# Fitting a two-helix minibinder to the ribonuclease VapC

The target, ribonuclease VapC from Pseudomonadota: MIAFDTNLLVRVLVNDHPEQVDVVRQLIASDSIFISRTVLLETEWVLRARYKKTRDQLSVFFTALLEIDNTVVEDAEAVSHALEWYAQGADFADALHLAACGKALMHTFDRDFCKAARNAGIAPEVRVWEL

The starting binder, 70 residues long: SEEEREEKLEKKMRKLMKLARKAAKIIAREADDDDDDDDDRKEAQKFIEGVLFLLKLLAQQLMEQLEEEA

Backbone model:
């Protein structure tokens, strides 16, 4: 089992560097790939902010990564829930944070924190402080 | 159990089909953009190829699993 950093995931989707893309595709074909939640978080930000990828594009990409047999995502069930909330409009960091809570009640000052997903009944309740 | 594996395989197949439809919709939207320049078209082509690599890999893995059960 090997692990990918952010740049390897970026190369696969952006497909802008033939030699690096070829290396990454060969590694995916020949090994089990671990992807941490922090790498996923950075990858979303880089692809959105630097490469102007849309939420729909990133949702497809990350969902495909979770479904590949030899890709091992840290806390994959929680990440899968976070991707559902992301598809509904949640900020990706917020979605990952909420998905990681387990039994802990999330507290926030942001009344819009994963709001669409919470209103749809697919995300946990949160404690919103309106001060 | 074998029934649980078959159910998981069916769910994965449905999810692959949903991803393929979403990708196709994104591709169609980018093809209809009248304001594209050469750099935008090259980026759209690269995105399409990157996503297709992943979807092809998923499809190949699913086909291998189906063939092993036949």
């Amino acid at each position: 089992m090997i692990a990918f950093d952010t740049n390897l995931l970026v190369r696969v989707l952006v497909n802008d560097h033939p030699e690096q893309v070829d290396v990454v595709r060969q590694l995916i074909a020949s090994d089990s790939i671990f992807i941490s939640r922090t790498v996923l978080l950075e990858t979303e930000w880089v692809l959105r902010a630097r490469y102007k990828k849309t939420r729909d594009q990133l949702s497809v990409f990350f969902t495909a990564l979770l479904e590949i047999d030899n890709t091992v995502v840290e806390d994959a069930e929680a990440v899968s829930h976070a991707l559902e909330w992301y598809a509904q409009g949640a900020d990706f960091a917020d979605a990952l944070h909420l998905a990681a809570c387990g039994k802990a009640l999330m507290h926030t000052f942001d009344r819009d924190f994963c709001k669409a997903a919470r209103n749809a009944g697919i995300a946990p309740e949160v404690r919103v402080w309106e001060l | 159990s074998e029934e649980e594996r078959e159910e998981k395989l069916e769910k994965k197949m449905r999810k692959l089909m949903k991803l393929a439809r979403k990708a196709a919709k994104i591709i169609a939207r980018e093809a209809d953009d009248d304001d594209d320049d050469d750099d935008d078209r090259k980026e759209a082509q690269k995105f399409i190829e990157g996503v297709l690599f992943l979807l092809k890999l998923l499809a190949q893995q699913l086909m291998e699993q189906l063939e092993e059960e036949a």

The site was largely helical. The target offered hydrophobic side chains at V12, L13, I28, V60, F61, A64 and I68, among polar ones such as N15, R25, D56, Q57, E67 and D69. Binder helix 1 ran along the target from D56 to D69, while helix 2 reached from the target's N15 across to N70.

All structures and effects on binding described here were calculated, and none was measured. Each candidate carried a few binder mutations and was compared with the parent, the best design up to that point.

## The middle of the two helices

We began with A23R/I26T, which was predicted to be very harmful. In the parent, binder A23 just grazed the target's V60, and I26 rested on the target's D56 and Q57. The candidate had no reliable pose, so there were no new contacts to inspect. A long, charged arginine may have been hard to accommodate, or threonine may have offered too little hydrophobic surface.

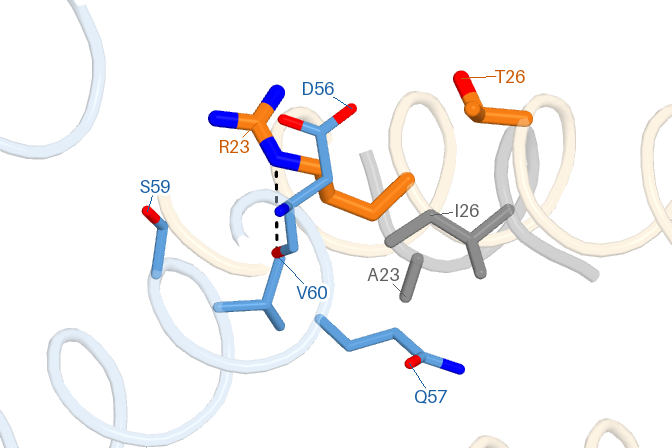
A23R/I26T near target D56, Q57, S59 and V60, with old side chains in gray, new ones in orange and target residues in blue. Throughout, dashed lines are the polar contacts of just the one model drawn; the text counts only contacts that most of the models share.

F47W/G50A was predicted to bind much more tightly and became the parent. Binder F47 had leaned on the target's Q57, and the larger tryptophan reached L13 and V60 as well. Binder G50 had only skimmed the surface, whereas alanine settled against the target's L13. Binder V51 also met target V60, although K46 lost target D16. Both mutations plausibly improved hydrophobic packing, and alanine generally steadies a helix, but their shares could not be separated.

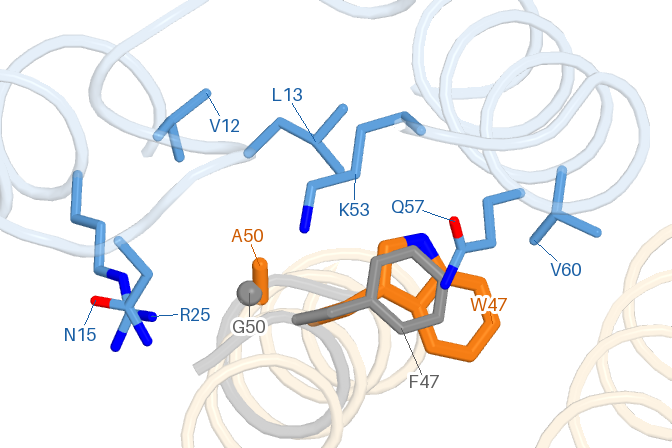
F47W/G50A with target V12, L13, N15, R25, K53, Q57 and V60.

K46R/L54A/L57F ranked far lower. Binder L54 had lain against the target's F61, A64, L65 and I68, while alanine hardly reached A64. Binder F57 added target I28 and A29 to the leucine's contact with I68, and R46 added target D16. Meanwhile, binder V51 lost target V60 and binder F53 lost target I28. A hollowed core at 54 seemed the likeliest cause, though the bulkier 57 could also have disturbed the fit.

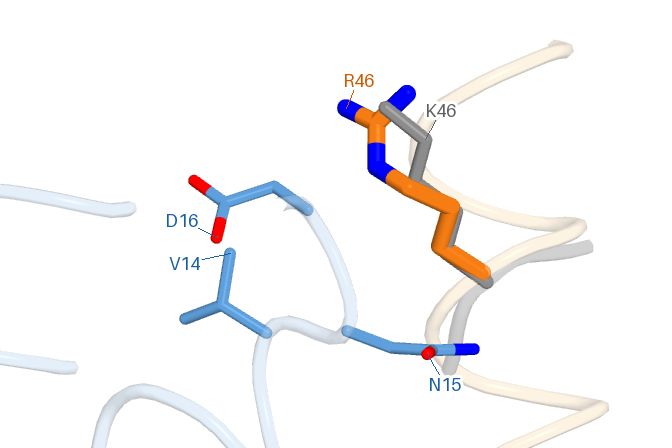
K46R beside target V14, N15 and D16.

R29Y/A50I was predicted to bind more weakly. Binder R29 had formed a salt bridge with the target's D56, and tyrosine found no lasting partner. Isoleucine at binder position 50 touched the target's V12 as well as L13. That added contact brought no net benefit: the branched side chain may have crowded a tight spot, or the missing salt bridge may have mattered.

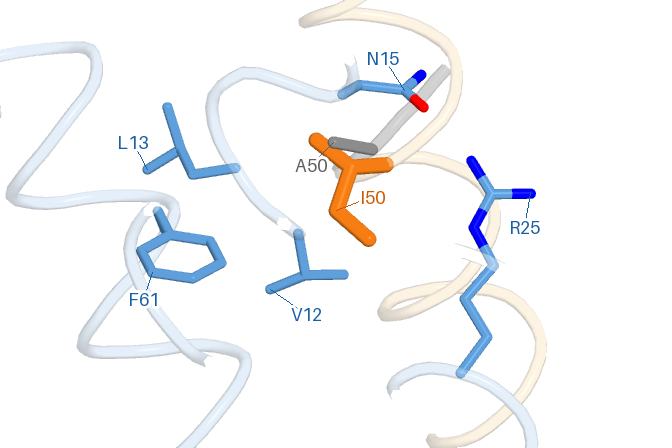
A50I among target V12, L13, N15, R25 and F61.

## The polar rim and the adjoining core

K22R/K46R/L58I was predicted to be helpful and was carried forward. Binder R22 kept the lysine's contact with target V60 and added a hydrogen bond to S59. Binder R46 retained the backbone hydrogen bond to target N15 and also lay against D16. Binder I58 covered the same target residues as leucine had, A64, E67 and I68. Arginine's broad, hydrogen-bonding tip may suit this rim, although no mutation was isolated. The result also suggested that K46R had not driven the earlier loss.

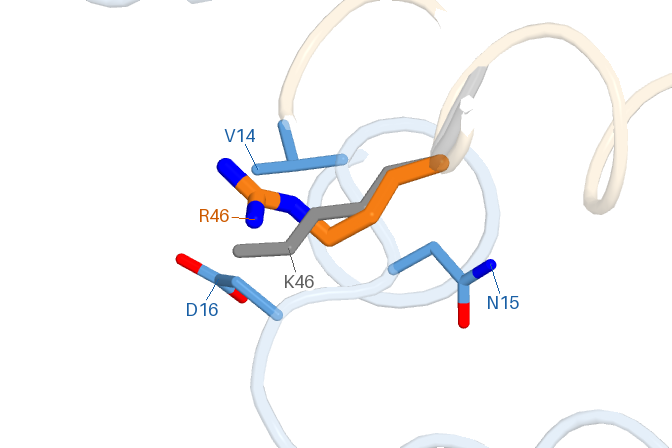
K46R and the target stretch V14, N15 and D16.

R29E/E43S/Q65H ranked about level with the parent, which stayed. Binder position 29 exchanged its salt bridge with target D56 for a nearby like charge. Binder S43 hydrogen-bonded to target K53 in place of a salt bridge, and H65 preserved the hydrogen bond to target D69. Elsewhere, binder K12 paired with target E67, and R46 bonded to the backbone of target V14. Those gains may have offset the repulsion, or the bridge at 29 mattered little, which would point toward A50I in the earlier pair.

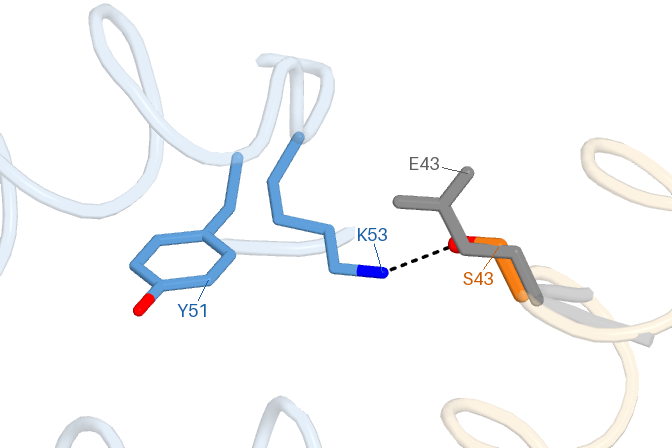
E43S with target Y51 and K53.

E30A/E49D was predicted to be harmless, but offered no gain and was left behind. Binder A30 gave up the hydrogen bond to target Q57. Binder E49 had hydrogen-bonded to target N15 and formed a salt bridge with R25, and the shorter aspartate scarcely reached either. Such links compete with water, which may explain why losing them made so little difference.

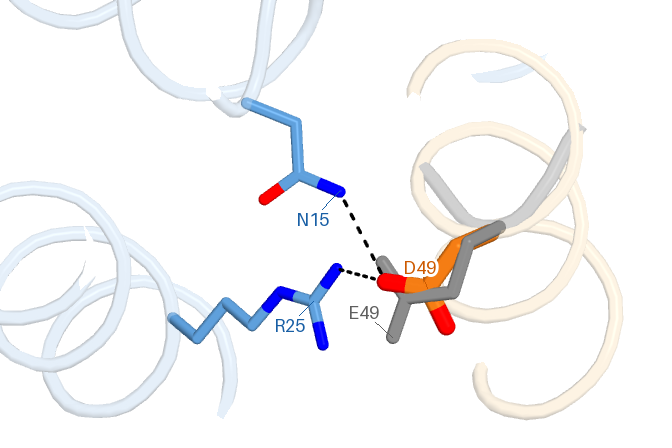
E49D facing target N15 and R25.

E30L/V51I ranked higher and became the parent. Binder L30 lost the hydrogen bond to target Q57 and only brushed that residue. Binder V51 had touched target V60, while isoleucine, one carbon larger, extended to L13 and F61 too. Fuller packing in this hydrophobic patch was the natural reading, although leucine's preference for helices might also have contributed.

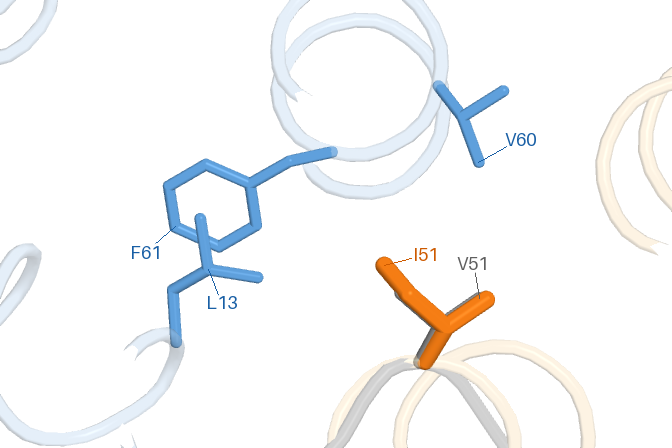
V51I against target L13, V60 and F61.

## Helix 1 and the edges of the site

K15R/L19I left predicted binding essentially unchanged, so the parent remained. Binder R15 reproduced the lysine's packing and salt bridge with target E67. At binder position 19, isoleucine kept target T63 and A64 but traded V60 for E67. Each mutation conserved the chemistry of its position, apparently with little gained or lost.

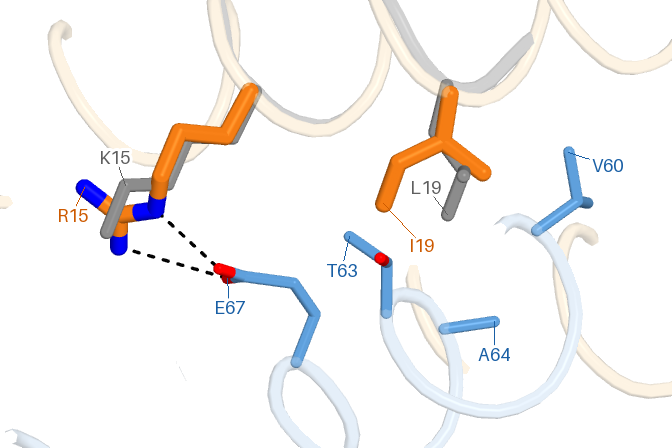
K15R/L19I with target V60, T63, A64 and E67.

K15R/L19I/L57V also ranked alongside the parent and was not kept. Binder R15 and I19 behaved as before, and the smaller V57 still reached target I68. Binder K12 gained a salt bridge to target E67, while A50 lost touch with target N15. Compared with the previous candidate, this suggested that valine was enough at 57.

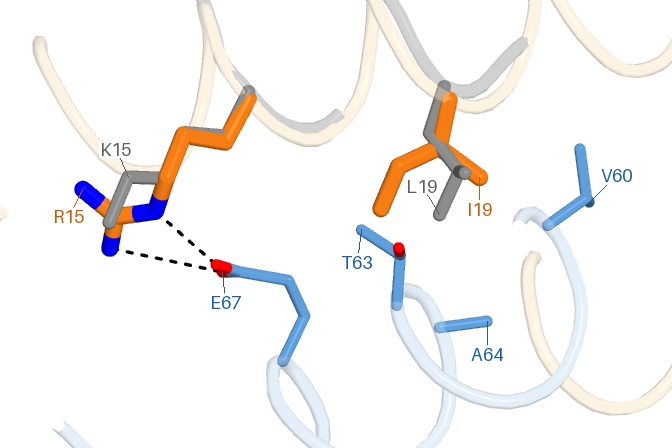
K15R/L19I alongside target V60, T63, A64 and E67.

With K8R/E43S, the prediction was neutral and the parent stood. Neither lysine nor arginine at binder position 8 engaged the target consistently. Binder E43 barely met target K53 in this parent, and serine made a hydrogen bond to it. Once again, a polar link at the margin seemed to count for little.

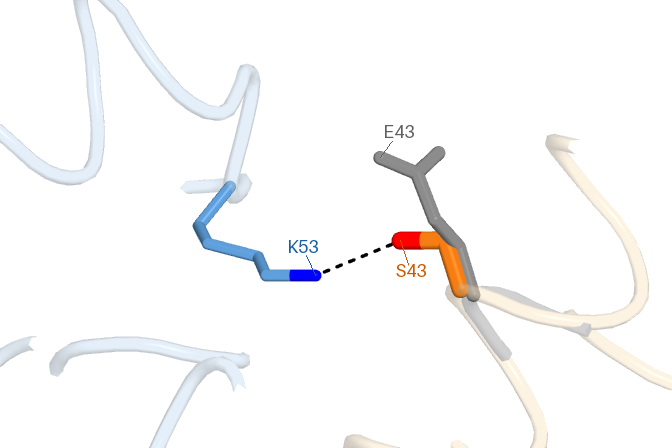
E43S next to target K53.

L19I/L52A was predicted to be harmless, without displacing the parent. Binder I19 again shifted from target V60 toward E67, and position 52 had no stable target partner as either leucine or alanine. Binder A50 lost target N15 and I51 lost target L13. The contacts did not explain why those losses had no apparent cost.

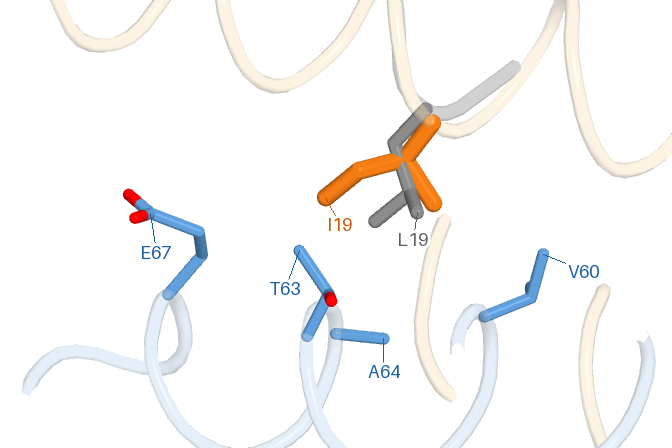
L19I near target V60, T63, A64 and E67.

## The contact faces of both helices

A50K/L57G ranked far below the parent and gave no dependable pose. Binder A50 had nestled against the target's L13 and N15, so lysine probably forced a long, charged chain into a small space. Glycine at binder position 57 removed the side chain that met target I68, and it tends to loosen helices. Either mutation could have been enough.

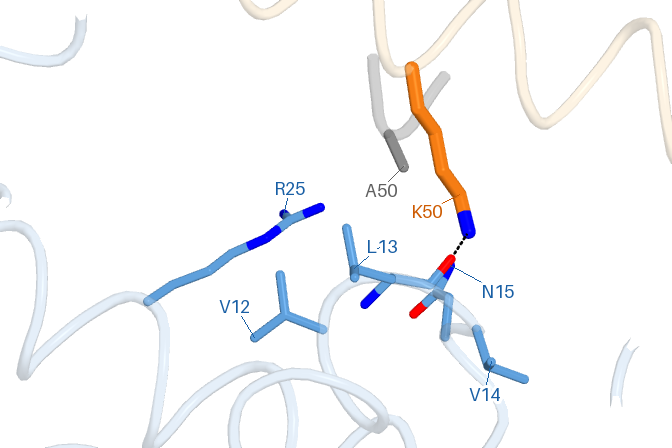
A50K with target V12, L13, V14, N15 and R25.

K12Y/L19K/R46I was predicted to be strongly harmful, and its placement on the target was likewise uncertain. In the parent, binder K12 paired with target D69, L19 covered target V60, T63 and A64, and R46 lay along target N15 and D16. The mutations removed positive charges near acidic residues and introduced one over a largely nonpolar patch. That mismatch was a plausible cause, though no single position could be blamed.

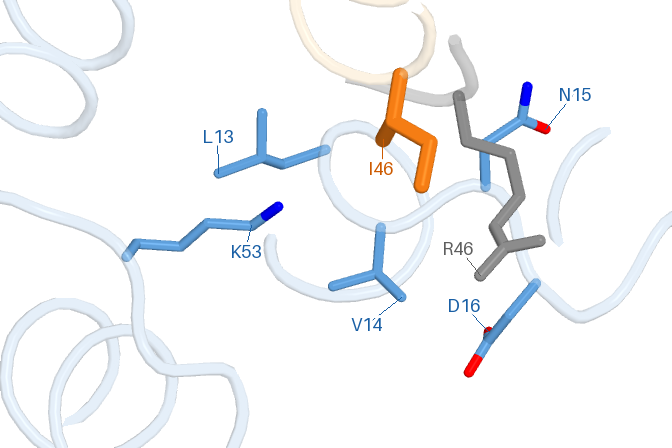
R46I with target L13, V14, N15, D16 and K53.

For K8R/L16F/Q65L, predicted binding hardly moved, and the parent was retained. Binder positions 8 and 16 made no persistent target contact before or after. Binder Q65 had hydrogen-bonded to target D69, which leucine could only graze. That bond therefore looked dispensable, perhaps because it lay at the end of the interface.

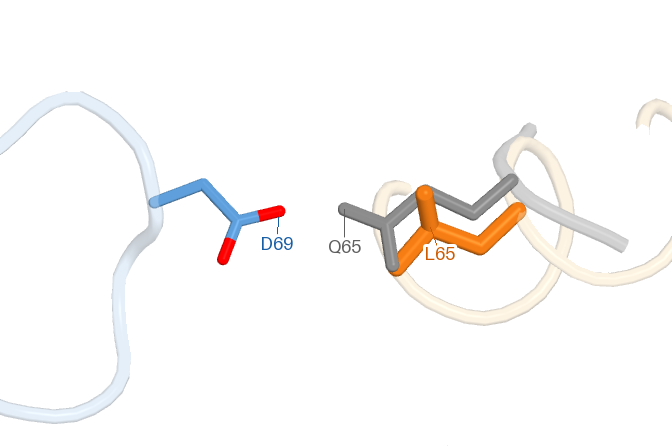
Q65L beside target D69.

L19I/L57V ranked about the same as the parent and was not adopted. Binder I19 lay on target T63, A64 and E67, V57 held on to target I68, and A50 slipped away from target N15. Since the outcome matched that of K15R/L19I/L57V, lysine and arginine appeared interchangeable at binder position 15.

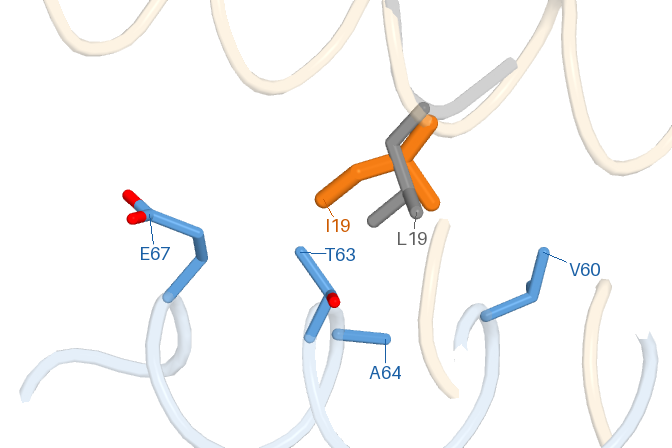
L19I with target V60, T63, A64 and E67.

## The interface as a whole

The best design combined K22R/E30L/K46R/F47W/G50A/V51I/L58I. It ranked far higher than the starting binder, and its interface was modelled with confidence.

Its sequence: SEEEREEKLEKKMRKLMKLARRAAKIIARLADDDDDDDDDRKEAQRWIEAILFLLKLIAQQLMEQLEEEA

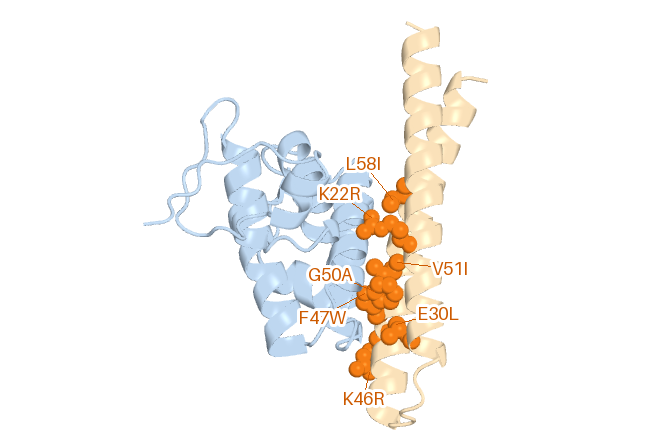
The whole final complex, with the target in pale blue, the binder in pale orange and the side chains that differ from the start as orange spheres.

What did this target want? The predictions favored a closely fitted hydrophobic face on binder helix 2. Tryptophan at 47, alanine at 50 and isoleucine at 51 gathered around target L13, with L54 on target F61 and A64. Leucine or valine at binder 57 and isoleucine at 58 covered target I68. On helix 1, leucine or isoleucine suited position 19, and I26 stayed against target D56, Q57 and V60.

Around that core, the predictions favored positive binder side chains: K12 near target D69, lysine or arginine at 15 near target E67, and arginines at 22 and 46 near target S59 and D16, respectively. Binder Q61 held target D69 and N70 but was never varied. Polar links from binder positions 30, 43, 49 and 65 appeared negotiable.

The changes to avoid were inferred from combined mutations, so each remains a suspect. The predictions disfavored candidates that put bulk at binder position 50, charge at 19 or 23, or threonine at 26, and those that cut 54 back to alanine or 57 to glycine.